Side-chain substitutions in a minibinder against ribose 5-phosphate isomerase B

The site on bacterial ribose 5-phosphate isomerase B posed a problem of mixed chemistry. An exposed strand edge offered backbone hydrogen bonds, while the helix beside it displayed a leucine among acidic and basic side chains. A binder had to cover nonpolar surface without leaving nearby polar groups buried and unpaired. All structures and outcomes were computed rather than measured, with each statement about binding resting on a score for the predicted interface.

Target sequence: MIVALACDHAGFYYKESIRKALLERGVSVQDFGAHSEEPVDYPDIVRPAAEAVARNDCQRGIIVGGSGNEAIVANRIRGIRCAVVWNLRTAELSMAHGNCNMIAIGQRMMTETDALAIVDHWLAATFAGGRHQRRIDKIDV

Starting binder, 77 residues: GSSSSEEKEAKEERRGDLLIEAVYLNGKLFAVHVFNRKTNFAAAIRAKEDPASLFSPDDFERILEEAIRKLEEVEKQ

In silico complex, binder last:
Amino acid sequence: MIVALACDHAGFYYKESIRKALLERGVSVQDFGAHSEEPVDYPDIVRPAAEAVARNDCQRGIIVGGSGNEAIVANRIRGIRCAVVWNLRTAELSMAHGNCNMIAIGQRMMTETDALAIVDHWLAATFAGGRHQRRIDKIDV
Amino acid sequence: GSSSSEEKEAKEERRGDLLIEAVYLNGKLFAVHVFNRKTNFAAAIRAKEDPASLFSPDDFERILEEAIRKLEEVEKQ
């Protein structure tokens, strides 16, 4: 499994921590940046990452910004389901109900420990299928 | 706070386009992370969580070679 990572300058430190945590789980990463705290326009980074997930070059993607609004860009890409997540419950349900192949985290909205726990919970969650699949099938019509 | 596994240390080096991080737990090698700054892919080789399964520090070059092979595999996808 390869996970795409993307952040703007506001999400840089948590994205770096998440990359290390993914590697410690044995998960490989394609890191689209940003690679510093220098200001960037987040669509320039998020879009290529979301496209890689849509092509299945990466199986999942994680976006880190200040608040998580960067999910807007990902959700414009056909085949992406990107959830804004801020606690373990939203992380679990993003996968269990939404089959979300991407999540967006706000670095300013939570602690680093919370962000790492959220990622772990989302990766561990299983899609429930059934009625949820039926609803998802209506998204890209 | 302190714990029985509290001495985590990381050593970094750069070899060309590769950024390499060796993670040590209590003086034993736990993981080698590799990041290719040209391709933006990262991969790692890690020991099992059991302390007795940690690598010797002397294994660094062997584990790095495994990490680079894994990185090359993911770059080909």
């Amino acid at each position: 499994m390869i996970v795409a990572l993307a952040c703007d300058h506001a999400g840089f430190y948590y994205k770096e921590s998440i990359r290390k945590a993914l590697l410690e789980r044995g998960v490989s990463v394609q890191d689209f940046g940003a690679h510093s705290e220098e200001p960037v326009d987040y669509p320039d980074i998020v879009r290529p990452a979301a496209e890689a997930v849509a092509r299945n070059d990466c199986q999942r993607g994680i976006i880190v910004g200040g608040s998580g609004n960067e999910a807007i860009v990902a959700n414009r890409i056909r085949g992406i389901r990107c959830a804004v997540v801020w606690n373990l419950r939203t992380a679990e349900l993003s996968m269990a109900h939404g089959n979300c192949n991407m999540i967006a985290i706000g670095q300013r909205m939570m602690t680093e420990t919370d962000a790492l726990a959220i990622v772990d919970h989302w990766l561990a969650a299983t899609f429930a299928g059934g009625r949820h699949q039926r609803r998802i099938d209506k998204i890209d019509v | 706070g302190s714990s029985s596994s509290e001495e985590k240390e990381a050593k970094e080096e750069r070899r060309g386009d590769l950024l390499i991080e060796a993670v040590y737990l209590n003086g034993k090698l736990f993981a080698v992370h590799v990041f290719n700054r040209k391709t933006n892919f990262a991969a790692a080789i890690r020991a099992k969580e059991d302390p007795a399964s940690l690598f010797s520090p002397d294994d660094f070059e062997r584990i790095l070679e495994e990490a680079i092979r894994k990185l090359e595999e993911v770059e080909k996808q």

In the starting model, binder strand 4 ran along the target's strand, with N40 and A42 making backbone hydrogen bonds to target D31 and V29. Binder H33, A42 and A44 surrounded target L23, while binder K8 and E21 formed salt bridges with target E24 and K20, respectively. The binder's helix and tail reached target I2, G26 and S28. A script chose the substitutions, all in the binder, and made each trial on the running best.

Trial 1, H33F+E49K, scored far below the starting design and was dropped. Binder H33, on strand 3, had rested against target L23, whereas loop residue E49 had no stable contact. The variant could not be placed on the target with confidence, so the effect of a larger, less polar ring could not be separated from that of the charge reversal.

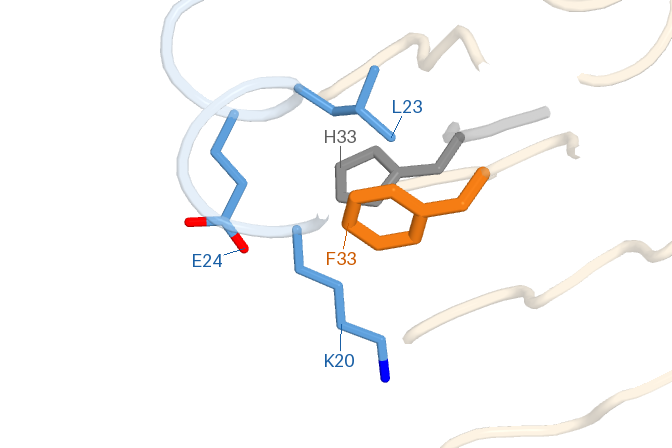
H33F near target K20, L23 and E24, with the old side chain gray, the new one orange and target residues blue. Here and below, any dashes link polar atoms that lie close in one sampled model; only those that persist from model to model count as bonds in the text.

In trial 2, K8L+K70Y left predicted affinity about the same, and the starting design was retained. Leucine on binder strand 1 gave up the salt bridge to target E24. On the binder's helix, tyrosine replaced a hydrogen bond to the target G26 backbone with one to target S28. Either both lysine contacts were modest contributors or the gains and losses canceled.

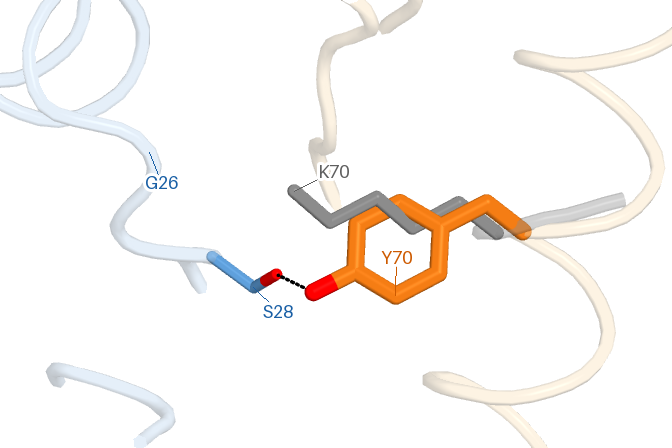
K70Y with target G26 and S28.

With E21K+A42N, in trial 3, the modelled interaction became far weaker, and the pair was discarded. No reliable pose emerged. Binder E21, on strand 2, had paired with target K20, so a lysine there could have turned attraction into repulsion. Binder A42 had touched target L23 while bonding to the V29 backbone, a close setting that might not suit a larger, polar amide. Either change could have been responsible.

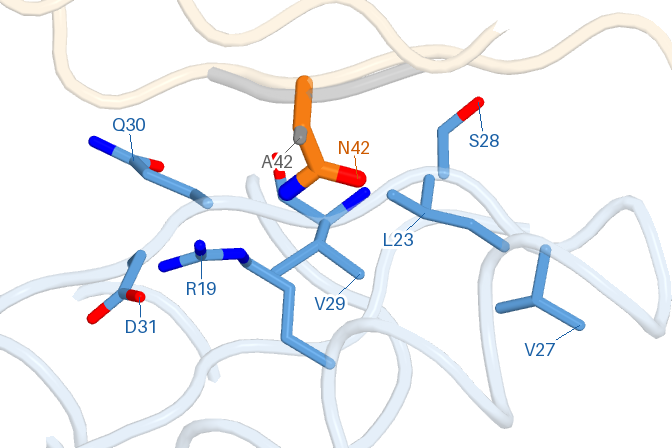
A42N laid onto the earlier design's pose, with target R19, L23 and V27 through D31.

Trial 4 made F41I, which was expected to hurt binding greatly and was not kept. The phenylalanine on binder strand 4 had lain against target Q30, and without it the model found no dependable placement. Isoleucine is also hydrophobic and suits strands, so the likely loss was the broad, flat ring, either as a contact surface or as support for the binder's fold.

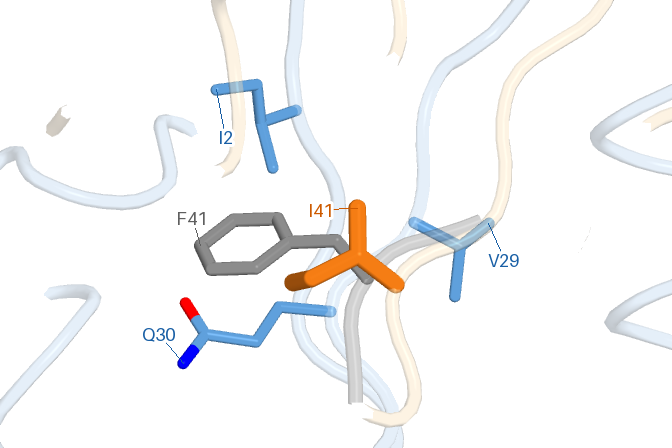
F41I with target I2, V29 and Q30.

Predicted affinity decreased sharply with F41Y+A44F in trial 5, leaving the starting design in place. Binder F41 and A44 had contacted target Q30 and L23, respectively, but the variant's position was too uncertain to assign contacts. A ring replacing the methyl of A44 could have pushed the chains apart, although the added hydroxyl at position 41 could not be excluded as the cause.

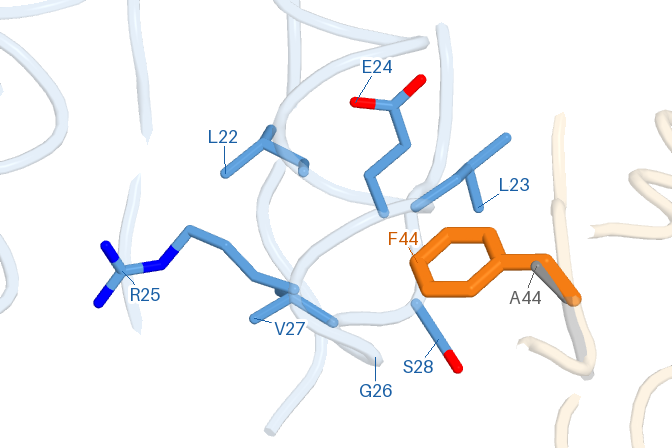
A44F laid onto the earlier design's pose, with target L22 through S28.

H33Y, in trial 6, scored below the starting design and was set aside. Tyrosine leaned on target K20 instead of L23. Binder F35 and N40 added packing on target H35 and D31, but the K8 salt bridge to target E24, the R46 contact with target R25 and the K70 bond to target G26 disappeared. The larger ring seemed to shift the binder away from the end of the target helix.

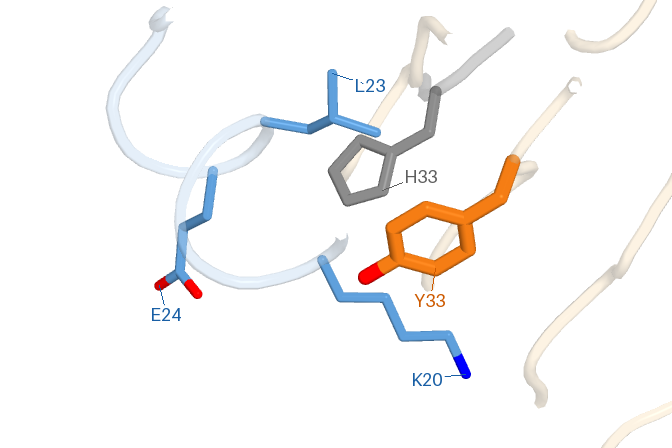
H33Y with target K20, L23 and E24.

Trial 7, F35V, weakened the modelled interaction and was not adopted. Phenylalanine on binder strand 3 had packed against target D31, whereas valine only grazed target R19 and L23. The shorter side chain apparently lacked the reach to cover this part of the site.

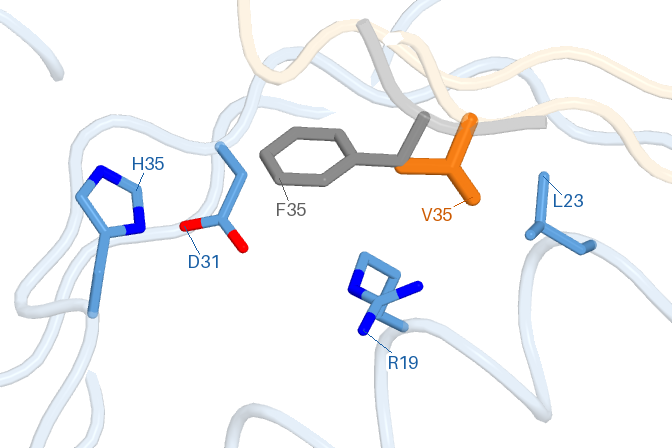
F35V with target R19, L23, D31 and H35.

In trial 8, A22G+R46P increased predicted affinity and became the running best. Binder position 22, on strand 2, had no lasting target contact in either form. R46, on strand 4, had bonded to the target E24 backbone and packed on E24 and R25, while proline sat against E24 and G26. Its compact, rigid ring may have fitted the end of the target helix more closely, but an indirect contribution from the glycine remained possible.

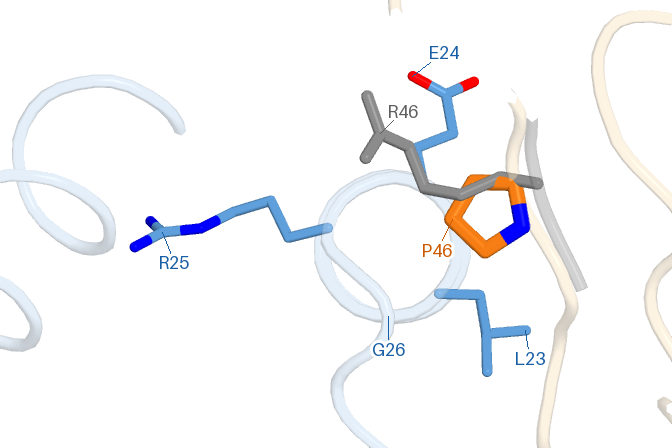
R46P with target L23, E24, R25 and G26.

A42Y, in trial 9, scored far below the running best and was dropped. The alanine had combined packing on target L23 with a backbone bond to target V29, and the tyrosine variant gave no trustworthy complex. Strand pairing holds two backbones close together, which probably left no room for a ring. The earlier variant containing A42N was consistent with this size limit.

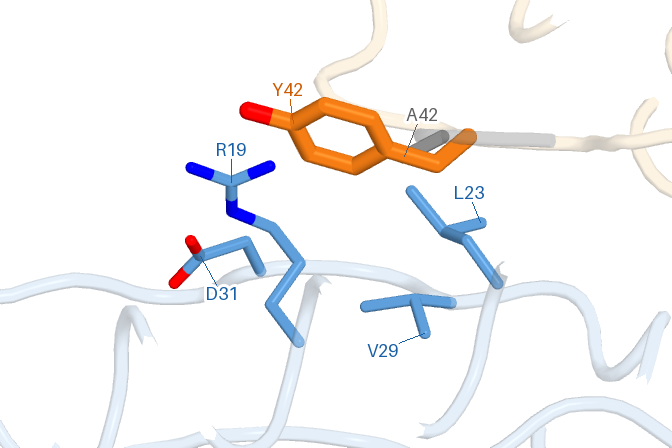
A42Y with target R19, L23, V29 and D31.

The modelled interaction became much weaker with A43Y in trial 10, so the running best stood. Binder A43, also on strand 4, had only brushed target L23 and S28, yet tyrosine left the binding pose unresolved. Light contact did not seem to imply free space, and the ring may have crowded the target or the binder's own structure.

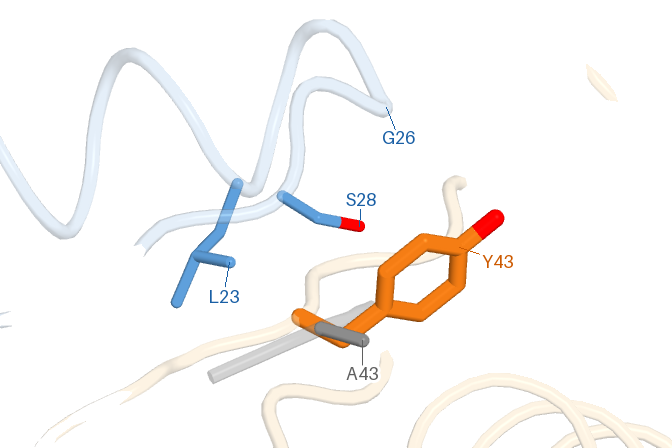
A43Y laid onto the earlier design's pose, with target L23, G26 and S28.

Trial 11, K8R, made no appreciable difference to predicted affinity and was not carried forward. Arginine formed the same salt bridge with target E24 as lysine had. Since the earlier pair containing K8L was also neutral, this position appeared fairly tolerant.

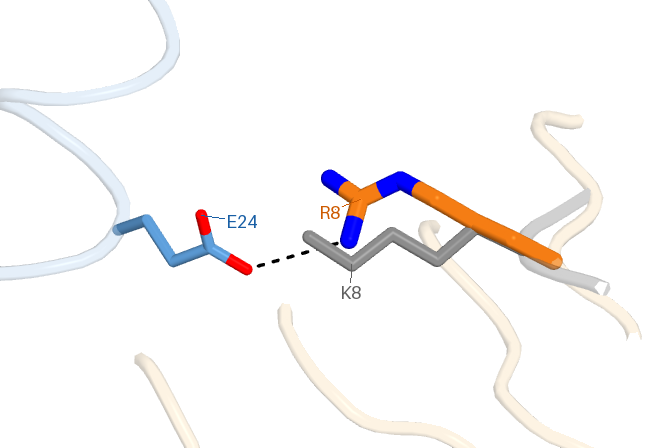
K8R with target E24.

In trial 12, A43G was expected to hurt binding and was discarded. Glycine kept a faint contact with target L23 but none with S28. Binder E21 and H33 gained contacts with target K20, and H33 bonded to target E24. However, the K8 salt bridge and the contacts of P46 and K70 with target G26 were lost. Glycine's flexibility may have loosened the strand, suggesting that position 43 needed some side chain, though not a bulky one.

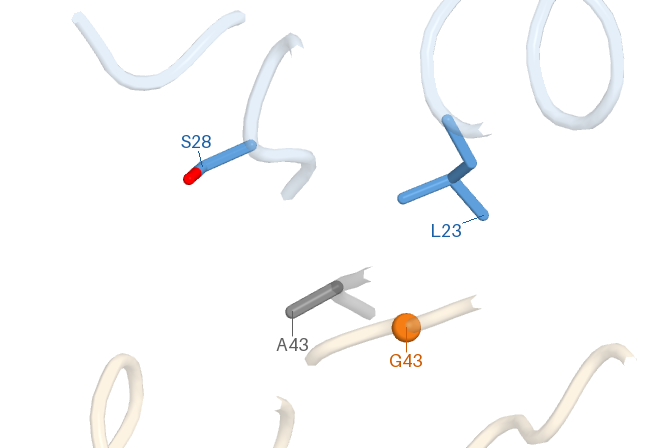
A43G with target L23 and S28.

E49R+F60Y, in trial 13, scored above the running best and replaced it. Binder E49 had made no persistent contact, but arginine reached from the loop to form a salt bridge with target E24. Helix position 60 stayed off the target, while binder E21 gained a salt bridge to target K20 and H33 packed on the same lysine. The new charge pair was a plausible but unisolated cause. Positive charge at position 49 was no guarantee, given the earlier result for H33F+E49K.

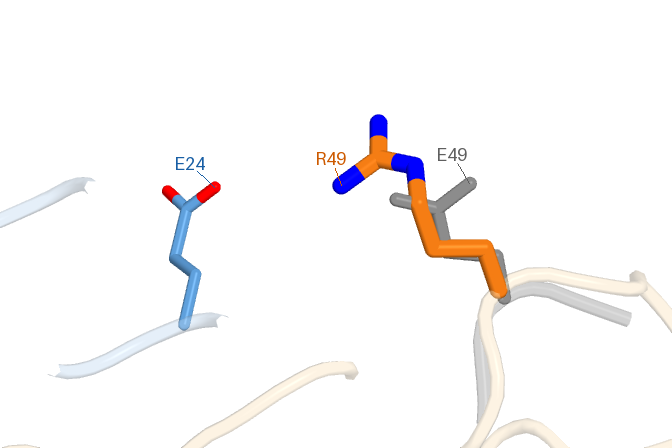
E49R with target E24.

Trial 14 introduced E21W+K70S, which greatly decreased predicted affinity and was not kept. Tryptophan gave up the salt bridge with target K20 and only skimmed R19. Serine lost the bond to the target G26 backbone, and new packing of binder N40 on target D31 did not compensate. Both variants lacking E21 had now scored far lower, pointing toward the acidic residue, but each carried a second substitution.

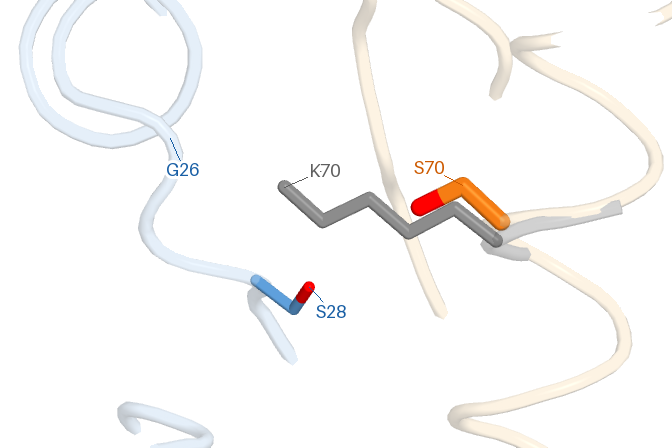
K70S with target G26 and S28.

With A44L+P46R, in trial 15, the modelled interaction grew far weaker, and the running best was retained. Leucine extended the alanine's contact from target L23 to E24, while arginine touched E24 but lost proline's contact with G26. Binder F35, T39 and N40 gained contacts with target H35, Q30 and D31, but K8 and F30 left target E24, and H33 left L23. Leucine may have acted as a wedge, consistent with the earlier A44F variant, although the loss of proline could also have contributed.

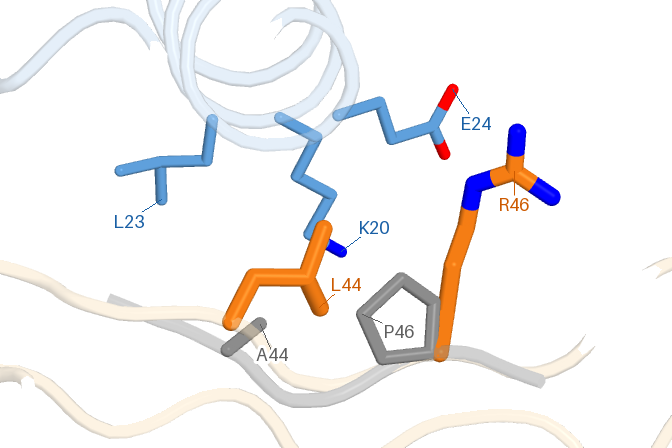
P46R and A44L, with the old binder laid onto the new pose, beside target K20, L23 and E24.

In trial 16, A43W+V74L scored far below the running best and was set aside. Binder A43 had lain lightly against target L23 and S28, and V74, on the helix, had packed on target I2 and S28. The variant could not be positioned reliably. Crowding by tryptophan would agree with the A43Y result, leaving the effect of leucine unknown.

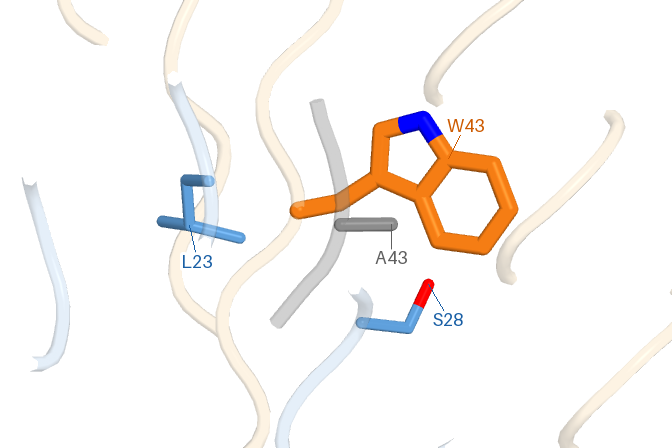
A43W laid onto the earlier design's pose, with target L23 and S28.

Trial 17, H33L, increased predicted affinity and gave a new running best. Histidine had contacted target K20 and L23, whereas leucine packed on L23 alone, and binder F35 gained contact with target R19. An aliphatic side chain probably matched the target leucine better than a polar ring did. Shape seemed to matter along with hydrophobicity, since the phenylalanine and tyrosine variants had both scored lower.

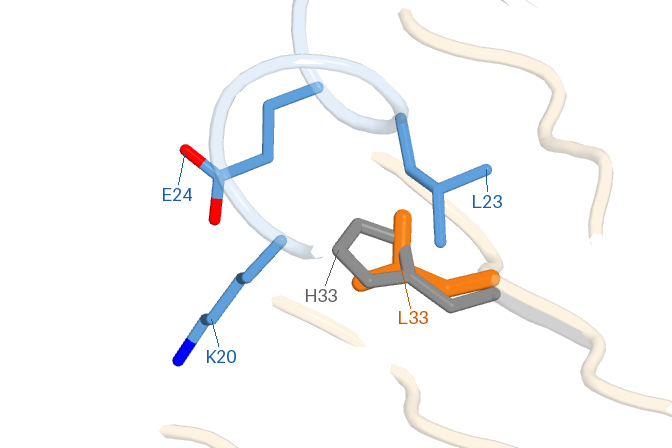
H33L with target K20, L23 and E24.

A43N+V74T, in trial 18, left the modelled interaction essentially unchanged and was not adopted. Asparagine turned a marginal contact into packing and a hydrogen bond with target S28. Threonine kept valine's contact with target I2 but lost the one with S28. The changes may have offset each other, and a modest polar side chain appeared to fit where large rings had not.

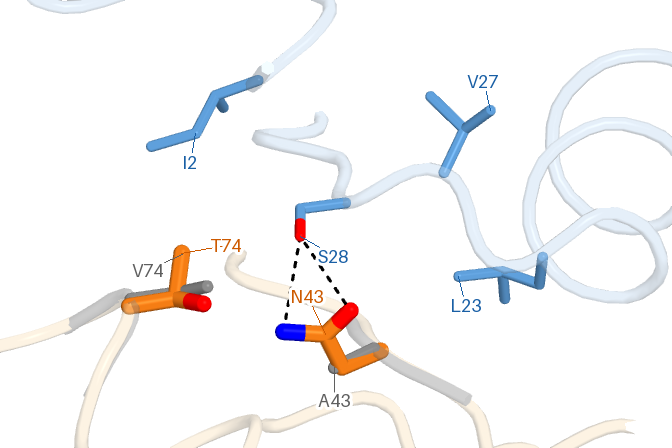
A43N and V74T with target I2, L23, V27 and S28.

Trial 19, N40K+P46F, was expected to hurt binding and was discarded. Lysine preserved the backbone bond to target D31 and added packing on F32, while phenylalanine contacted target L23 and E24 instead of E24 and G26. Binder F35 and T39 gained contacts with target H35 and Q30, but K8 and F30 left target E24, and L33 moved from target L23 to K20. The resemblance to trial 15 suggested that replacing proline shifted the binder, although neither trial changed it alone.

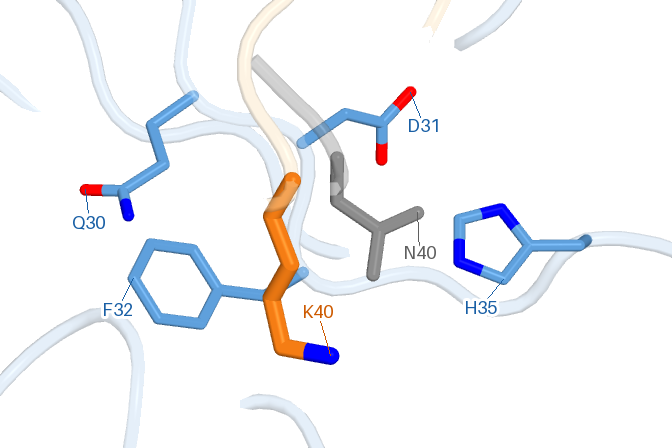
N40K with target Q30, D31, F32 and H35.

The best design overall came from trial 17 and carried A22G+H33L+R46P+E49R+F60Y. It scored far above the start and had a confidently predicted interface. The R49 salt bridge from trial 13 was not among its final contacts, leaving that residue's role uncertain.

Final binder sequence: GSSSSEEKEAKEERRGDLLIEGVYLNGKLFAVLVFNRKTNFAAAIPAKRDPASLFSPDDYERILEEAIRKLEEVEKQ

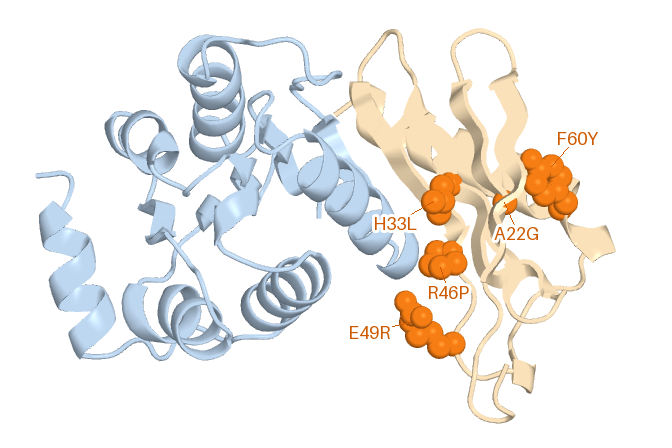
The final complex, with the target pale blue, the binder pale orange and side chains that differ from the start as orange spheres.

For this target, the predictions favored a binder strand paired through positions 40 and 42 with the backbone of target D31 and V29. Around target L23, they favored leucine at binder position 33 and alanine at 42 and 44. Position 43 accepted alanine or, alongside V74T, asparagine. Phenylalanine was preferred at 35, against target R19 and D31, and at 41, against target Q30. On evidence from paired substitutions, proline suited position 46 beside target E24 and G26, and glutamate suited position 21 opposite target K20. Binder K8, K70 and V74 supplied contacts that appeared more adaptable.

The changes to avoid, according to the predictions, were bulky side chains at binder positions 42 to 44, glycine at 43, tyrosine and possibly phenylalanine at 33, and smaller branched replacements for F35 or F41. Overall, the models favored a strand with small side chains lying close to the target, flanked by well-fitted hydrophobic groups and complementary charges.